Side-chain swaps in a nanobody against the DsbD N-terminal domain

The target was the N-terminal domain of a Pseudomonadota DsbD, a thiol:disulfide interchange protein. The site lay across several strands and neighboring loops. All structures and binding outcomes here came from computed predictions, not measurements.

Target: MDAHSQFNDKDVILKAEEAFALSGFHSENIIKVTWQIAPNHYLYKNSIKVFVNNSLIEHEFISLLNEEIIVDEFFGKSVVLKNTVALQAISSNDNLSNSVIKIAYQGCAEGKYCYPKQLKTI

Starting nanobody: EVQLVESGGGLVQPGGSLRLSCAASGYTSSILQEGWYRQAPGKGREFVAAIRSSGSTFYADSVKGRFTISRDNSKNTVYLQMNSLRAEDTAVYYCAAAVYGDPDVWYWGQGTQVTVSS

Computed backbone of the complex, before any changes:
């Protein structure tokens, strides 16, 4: 076994894009987003937001969620999501082809490090 | 409200060392986590190292074993000791802090330039 790998696992923080691998697309007025969340990482459910041209819109989760309730120093009692998460948002704007769509989310490496808020354009 | 000011950047040869400082002021008792990020030209801001209020430390894989983060609570200052510097470490280094109760509001310094070049 590589001793380098053992030490790296203990103290090493994954890049945000590896910890919370986001795939998103939109067609007409529908936005779909999926995360693959790395082992021992989670997203705060209430941090997930969808913006169209900087305006917040509502979303619905369309996957079976792996929810847990945790208590931590950052947000206190919180609902977190693990593994695979998928959502859909339906915009009142029927032509999203010229719109700027941004996804906000925030999460942590459990017991290690909490990431700043991520904001990704899809 | 927290203010962060970085210092200690400069030009250094490959294999050399630098120590960055991040002095915090304001409501520093609210800080849960401090860290260093860096941004090379044309790239996104990437995590380098972090220290929790507990004293636990964490590192990006690319700097583990070369960089050490530490804190002097009497000076409200976090340090990044950078050894065995390489050209790919060239970047603007930013100090950042996350606080109690509102961790989606992060505080950032203005950055300090580190250039590793012959």
């Amino acid at each position: 076994m590589d001793a380098h790998s053992q030490f790296n696992d203990k103290d090493v923080i994954l890049k945000a894009e590896e910890a919370f691998a986001l795939s998103g697309f939109h067609s007409e007025n529908i936005i779909k987003v999926t995360w693959q969340i790395a082992p021992n990482h989670y997203l705060y459910k209430n941090s997930i937001k969808v913006f169209v041209n900087n305006s917040l819109i509502e979303h619905e989760f369309i996957s079976l969620l792996n929810e847990e309730i945790i208590v931590d120093e950052f947000f206190g009692k919180s609902v977190v999501l693990k593994n695979t998460v998928a959502l859909q948002a339906i915009s009142s704007n029927d032509n999203l082809s010229n719109s700027v769509i941004k996804i906000a989310y925030q999460g942590c490496a459990e017991g290690k490090y909490c990431y700043p808020k991520q904001l990704k354009t899809i | 409200e927290v203010q962060l000011v970085e210092s200690g950047g400069g030009l250094v040869q490959p294999g050399g060392s630098l120590r960055l400082s991040c002095a915090a002021s304001g409501y520093t008792s609210s800080i849960l986590q401090e860290g260093w990020y860096r941004q090379a030209p044309g790239k996104g801001r990437e995590f380098v190292a972090a220290i929790r209020s507990s004293g636990s430390t964490f590192y990006a894989d690319s700097v583990k074993g070369r960089f050490t983060i530490s804190r002097d609570n009497s000076k409200n200052t976090v340090y990044l000791q950078m050894n065995s510097l390489r050209a790919e470490d060239t970047a603007v280094y930013y100090c950042a802090a996350a606080v109690y109760g509102d961790p989606d509001v992060w505080y950032w310094g203005q950055g300090t330039q580190v250039t590793v070049s012959s």

Numbering is sequential along each chain, not an antibody scheme. Initially, the binder's CDR1 met target Phe74 and Tyr113, CDR2 ran alongside target Asp11 and Ile13, and CDR3 reached target Phe75, Tyr115 and Pro116. Each round modified the baseline, meaning the best design so far.

1. The predicted affinity of the variant with Leu32 to Arg (CDR1), Arg52 to Met (CDR2), and Tyr100 to Gln and Asp102 to Trp (CDR3) came out far behind the starting design. No reliable pose emerged. Leu32 had rested against target Glu73 and Phe74, and Arg52 had formed a salt bridge with that glutamate. Methionine cannot replace that charge, but no single swap could be blamed.

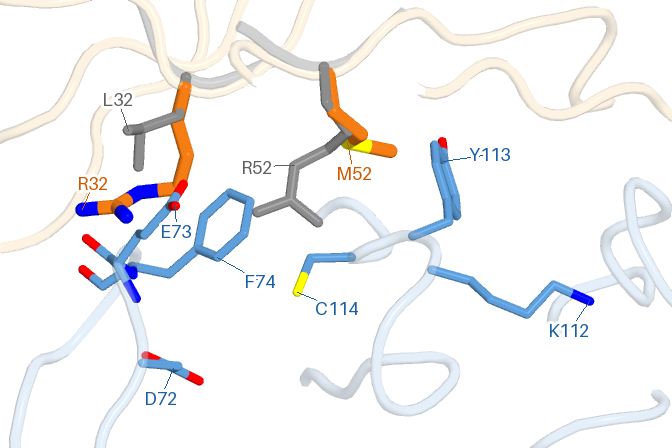
Leu32 to Arg and Arg52 to Met overlaid on the earlier pose near target Glu73 and Phe74, with old side chains gray, new ones orange and target residues blue. Only one of the repeated predictions is pictured each time, with dashes for its possible hydrogen bonds; the discussion ignores those that don't recur across predictions.

2. With Tyr59 to Trp in CDR2, the predicted interaction was greatly reinforced. The backbone hydrogen bonds to target Asp11 and Ile13 remained, while the larger ring added packing against target Asn8, Asp11 and Val12, probably covering that loop better. This became the baseline.

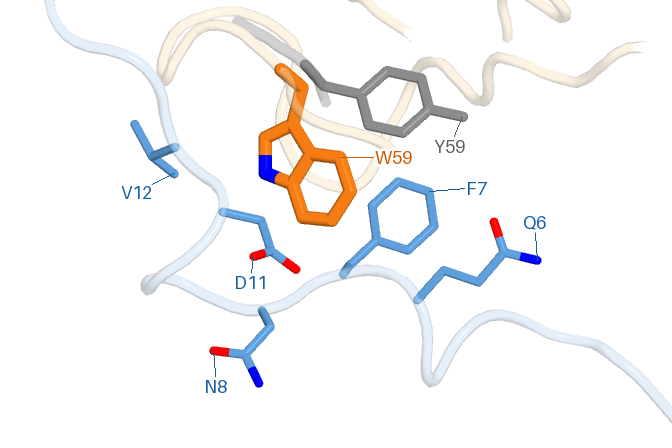
Tyr59 to Trp beside target Asn8, Asp11 and Val12.

3. The modeled complex suggested that Tyr100 to Arg in CDR3 tightened binding. Both residues only grazed target Glu73 and Phe74, so contacts did not explain the gain, though a positive charge might suit the nearby glutamate. Arg100 was carried forward.

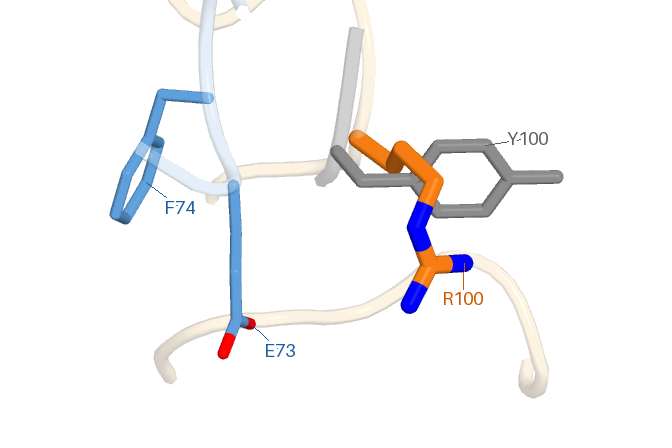
Tyr100 to Arg near target Glu73 and Phe74.

4. The predicted affinity of the Asp104 to Pro variant in CDR3 came out about even with the baseline. Aspartate had made little contact, whereas proline lay against target Tyr44 and Phe75, with a backbone hydrogen bond to target Gln106. Binder Gly101 lost its backbone bond to target Phe74, so gains and losses may have canceled. The swap was not kept.

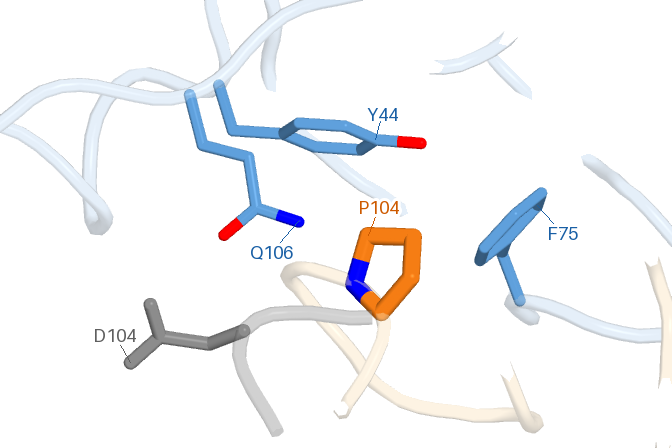
Asp104 to Pro near target Tyr44, Phe75 and Gln106, with the old binder overlaid on the new pose.

5. With Trp59 to Val in CDR2, the computed interaction was badly undermined. Valine kept the backbone bonds but lost the ring's packing on target Gln6, Asp11 and Val12, which appeared to matter in this pose. Trp59 stayed.

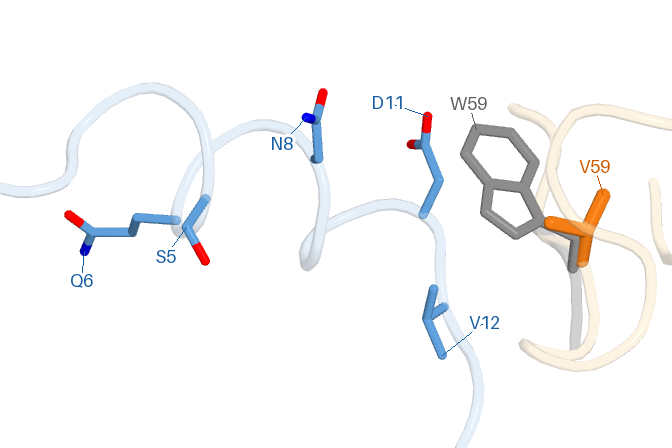
Trp59 to Val beside target Gln6, Asp11 and Val12.

6. The model suggested that Leu32 to Phe in CDR1 left binding essentially unchanged. The ring retained contact with target Glu73 and Phe74 and also reached target Cys114, but the extra bulk brought no clear benefit. The baseline stood.

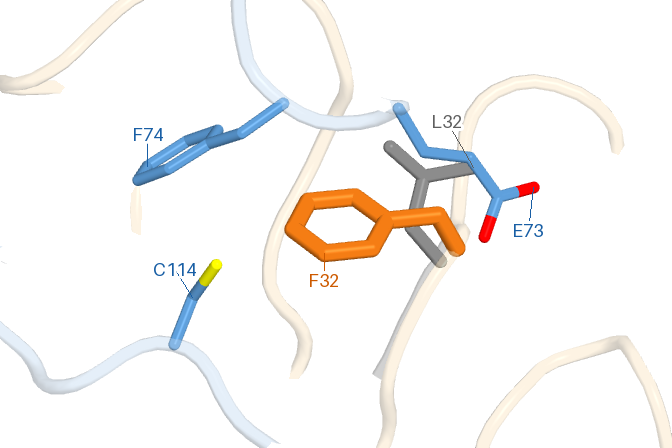
Leu32 to Phe with target Glu73, Phe74 and Cys114.

7. The predicted affinity of the Trp59 to Phe variant in CDR2 came out behind the baseline. Like valine, phenylalanine preserved the backbone bonds without packing on target Gln6, Asp11 or Val12. Aromatic character alone apparently could not replace tryptophan's reach, and Trp59 remained.

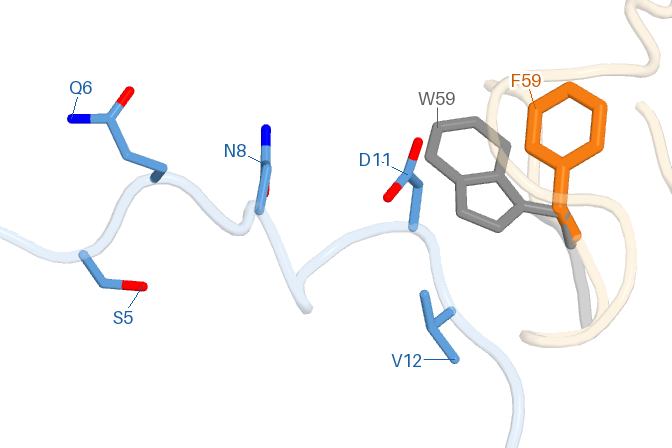
Trp59 to Phe beside target Gln6, Asp11 and Val12.

8. With Gln33 to Arg in CDR1, the predicted interaction was severely weakened, leaving no dependable pose. Glutamine had lain against target Tyr113 and hydrogen-bonded to the backbone of target Cys114. A longer, charged side chain probably could not fit that spot, and it was dropped.

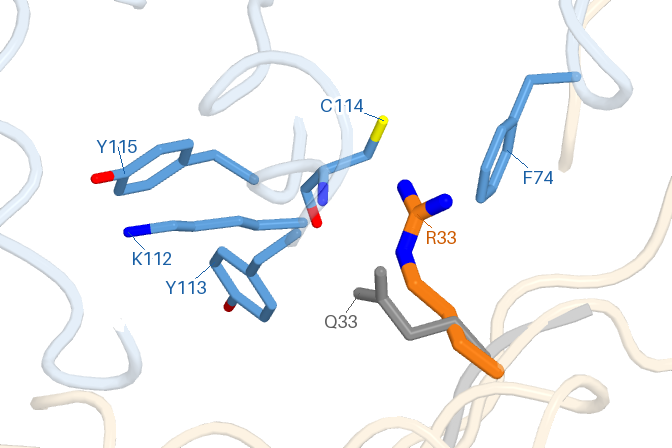
Gln33 to Arg overlaid on the earlier pose near target Tyr113 and Cys114.

9. The modeled complex suggested that Ala50 to Pro in CDR2 made little difference to binding. Proline added target Ile13 to alanine's contact with target Tyr113, but the binder's framework Tyr37 lost its hydrogen bond to that tyrosine. This looked like an even trade, and Ala50 stayed.

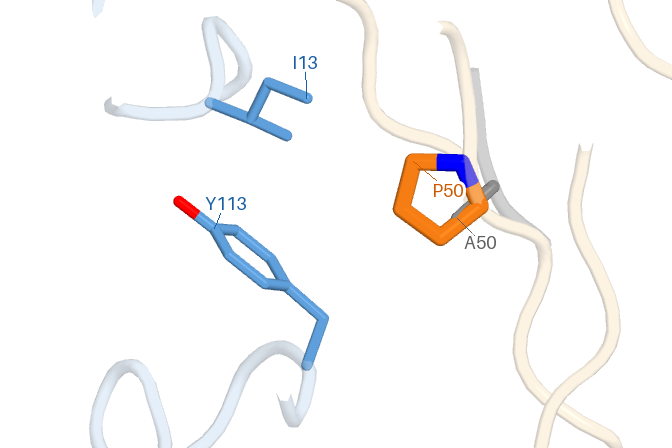
Ala50 to Pro with target Ile13 and Tyr113.

10. The predicted affinity of the Pro103 to Ile variant in CDR3 came out level with the baseline. Isoleucine exchanged packing on target Phe74 for target Tyr44 and Gln106, keeping target Phe75 and the backbone bond to Gln106. Either nonpolar residue seemed to serve, so the baseline held.

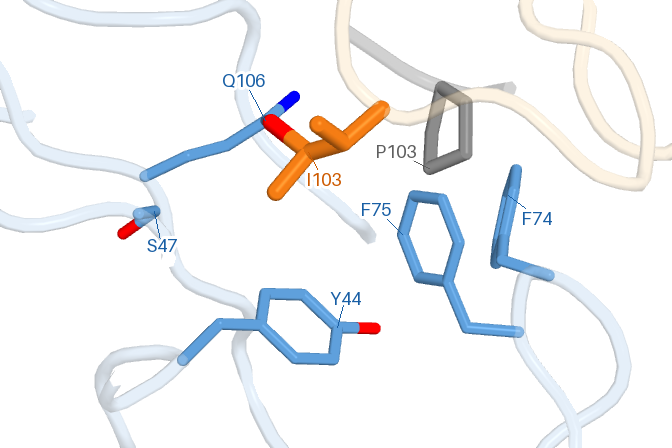
Pro103 to Ile among target Tyr44, Phe74, Phe75 and Gln106.

11. With Ser53 to Asn, Thr57 to Ser and Phe58 to Gly in CDR2, plus Gly101 to Ala in CDR3, the computed interaction was undermined. Asn53 gained a hydrogen bond to target Glu73, and position 57 stayed peripheral. However, position 58 gave up its packing on target Asp11, Ile13 and Lys112, and position 101 its backbone bond to target Phe74. Either loss could have contributed, and the set was discarded.

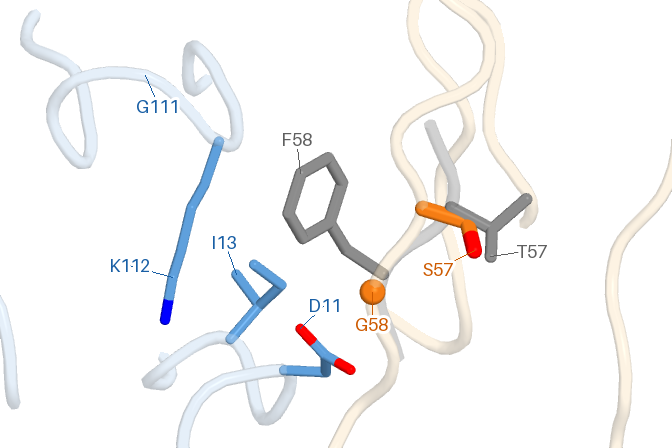
Phe58 to Gly and Thr57 to Ser near target Asp11, Ile13 and Lys112.

12. The model suggested that Phe58 to Leu in CDR2 loosened binding considerably. Leucine still met target Asp11, Ile13 and Lys112 and even added target Tyr113, so the contacts did not account for the drop. A flat ring may have fitted this surface better, and Phe58 stayed.

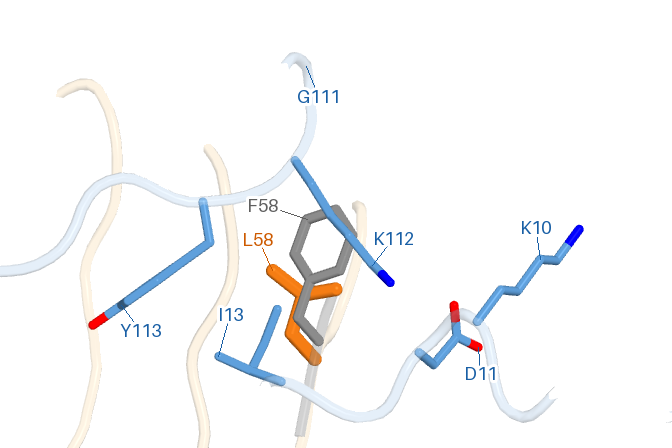
Phe58 to Leu with target Asp11, Ile13, Lys112 and Tyr113.

13. The predicted affinity of the variant with Glu34 to Met (CDR1), Phe58 to Trp and Trp59 to Val (CDR2), and Asp104 to Pro (CDR3) came out ahead of the baseline. The pose shifted. Trp58 covered target Ile13, Lys112 and Tyr113, Val59 lost the backbone bonds and barely reached the target, and position 34 still made no steady contact. Pro104 met target Tyr44 and bonded through its backbone to target Gln106, while binder Asp102 gained a hydrogen bond to target Asn46.

   Alone, Val59 had been very costly and Pro104 neutral, so the gain probably depended on the combination. All four swaps entered the baseline.

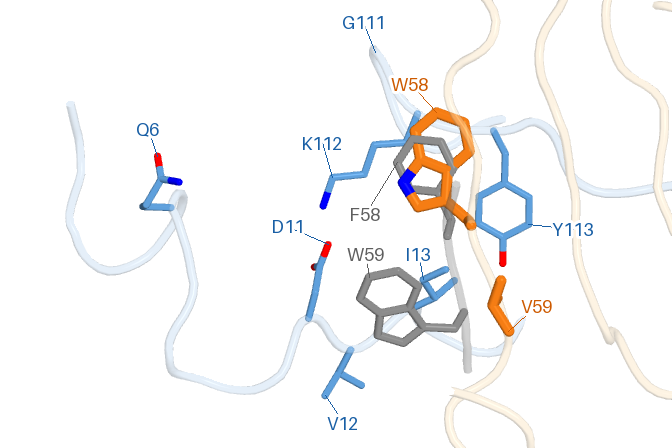
Phe58 to Trp and Trp59 to Val near target Asp11, Ile13, Lys112 and Tyr113.

14. With Pro104 to Ser in CDR3, the predicted interaction was greatly weakened. Serine lost the contact with target Tyr44 and the bond to target Gln106. The pose moved, and binder Asp102 let go of target Asn46 and Ser78. Proline's rigidity may have been holding the loop in place, and it was retained.

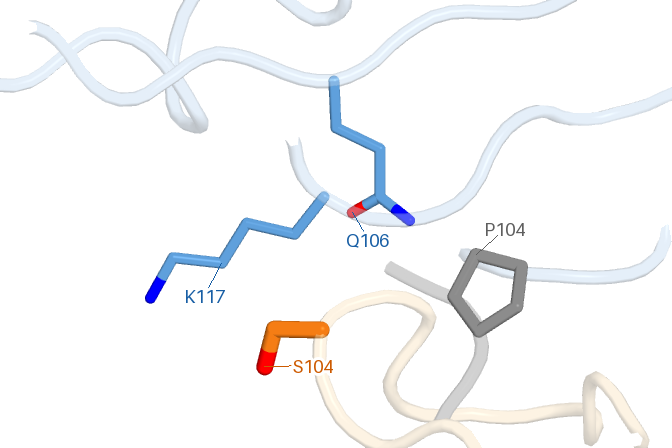
Pro104 to Ser near target Gln106 and Lys117, with the old binder overlaid on the new pose.

15. The modeled complex suggested that Trp106 to Thr in CDR3 loosened binding sharply, with no trustworthy pose remaining. Tryptophan had spanned target Cys114, Tyr115 and Pro116 and hydrogen-bonded to the Tyr115 backbone. Threonine was presumably too small for either job, so Trp106 stayed.

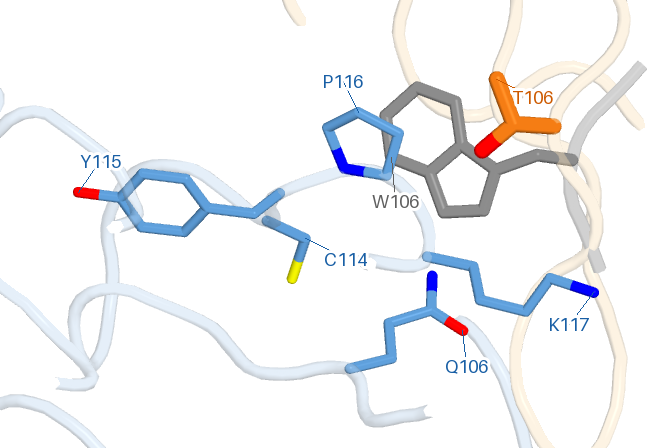
Trp106 to Thr beside target Cys114, Tyr115 and Pro116.

16. The predicted affinity of the variant with Leu32 to Phe (CDR1), Ala50 to Gly (CDR2), and Gly101 to Ser and Pro103 to Thr (CDR3) came out far behind the baseline. In a shifted pose, Phe32 gained target Glu73 and Phe74, while positions 50 and 101 offered little. Thr103 lost all of proline's packing on target Tyr44, Asn46, Ser47 and Gln106. That was a plausible cause, though not isolated, and none of the swaps was kept.

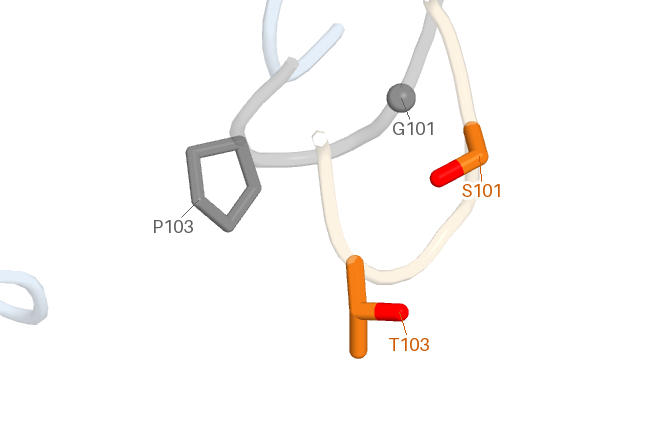
Pro103 to Thr and Gly101 to Ser, with the old binder overlaid on the new pose and no target residue close enough to draw.

17. With Pro104 to Phe in CDR3, the computed interaction was heavily undermined. The ring touched target Tyr44, Phe75, Gln106, Cys108 and Cys114, but the backbone bond to Gln106 vanished and binder Pro103 lost target Asn46 and Ser47. As with serine, loop shape seemed the likely problem, and Pro104 remained.

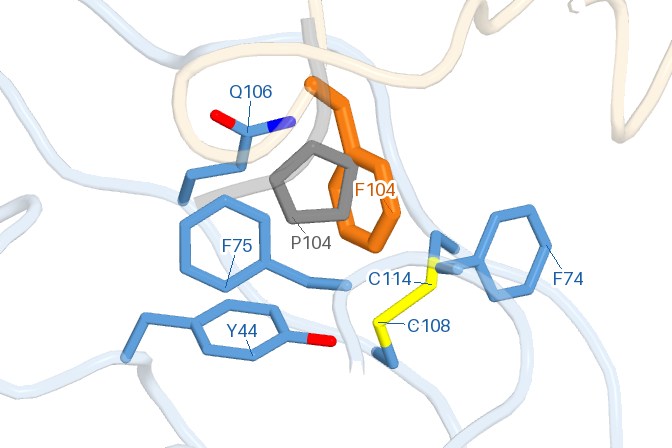
Pro104 to Phe among target Tyr44, Phe75, Gln106 and Cys114.

18. The model suggested that Val59 to Gly in CDR2 did not appreciably change binding. Both residues only brushed target Ile13, while binder Ala49 and Thr57 picked up target Phe7. Valine apparently contributed little in this pose, and the baseline stood.

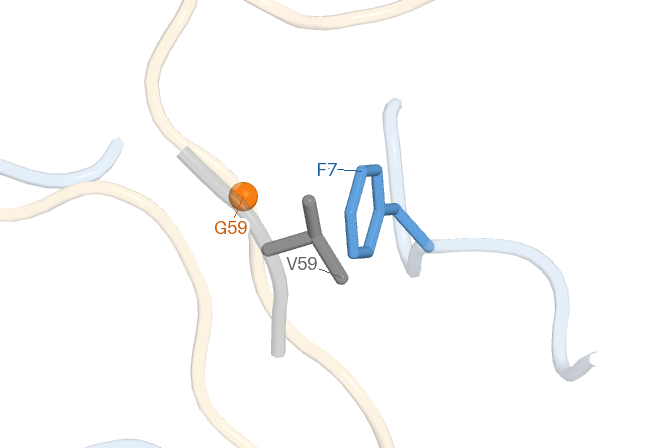
Val59 to Gly near target Phe7.

19. The predicted affinity of the Leu32 to Val variant in CDR1 came out about even with the baseline. Leucine had only skimmed target Asp72. Valine settled against target Phe74 and Phe75, and binder Arg52 gained a salt bridge to target Asp72, yet these additions gave no clear advantage. Leu32 stayed.

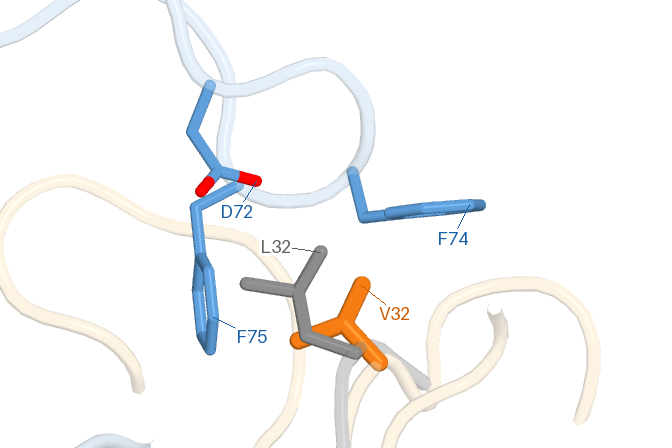
Leu32 to Val with target Asp72, Phe74 and Phe75.

The best design came from round 13, with a confidently modeled interface and predicted binding far better than the start. Relative to the starting nanobody, it carried Glu34 to Met, Phe58 to Trp, Tyr59 to Val, Tyr100 to Arg and Asp104 to Pro.

Final nanobody: EVQLVESGGGLVQPGGSLRLSCAASGYTSSILQMGWYRQAPGKGREFVAAIRSSGSTWVADSVKGRFTISRDNSKNTVYLQMNSLRAEDTAVYYCAAAVRGDPPVWYWGQGTQVTVSS

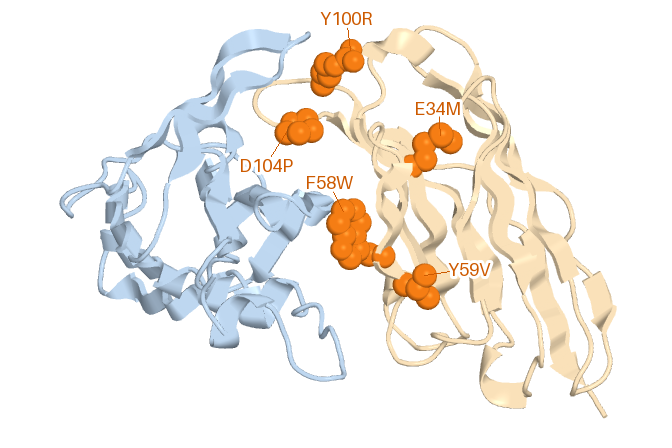
The final complex, with the target pale blue, the binder pale orange and side chains that differ from the start as orange spheres.

Against this target, the predictions favored covering the stretch from target Lys112 to Pro116 with a neutral hydrogen-bonding Gln33, an aromatic residue at binder position 58 and the broad ring of Trp106. In CDR3, they favored Arg100 near target Asp72 and Phe74, and a compact, rigid Pro103 and Pro104 against target Tyr44 and Gln106, with Asp102 bonding to target Asn46. Binder position 59 benefited from tryptophan in the earlier pose but tolerated even glycine in the later one, and position 32 accepted several hydrophobic residues.

The swaps to avoid, by these predictions, were arginine at 33, leucine at 58, threonine at 106, and serine or phenylalanine at 104 in the final pose. Extra contacts alone were a poor guide, since several variants touched more of the target without any predicted gain.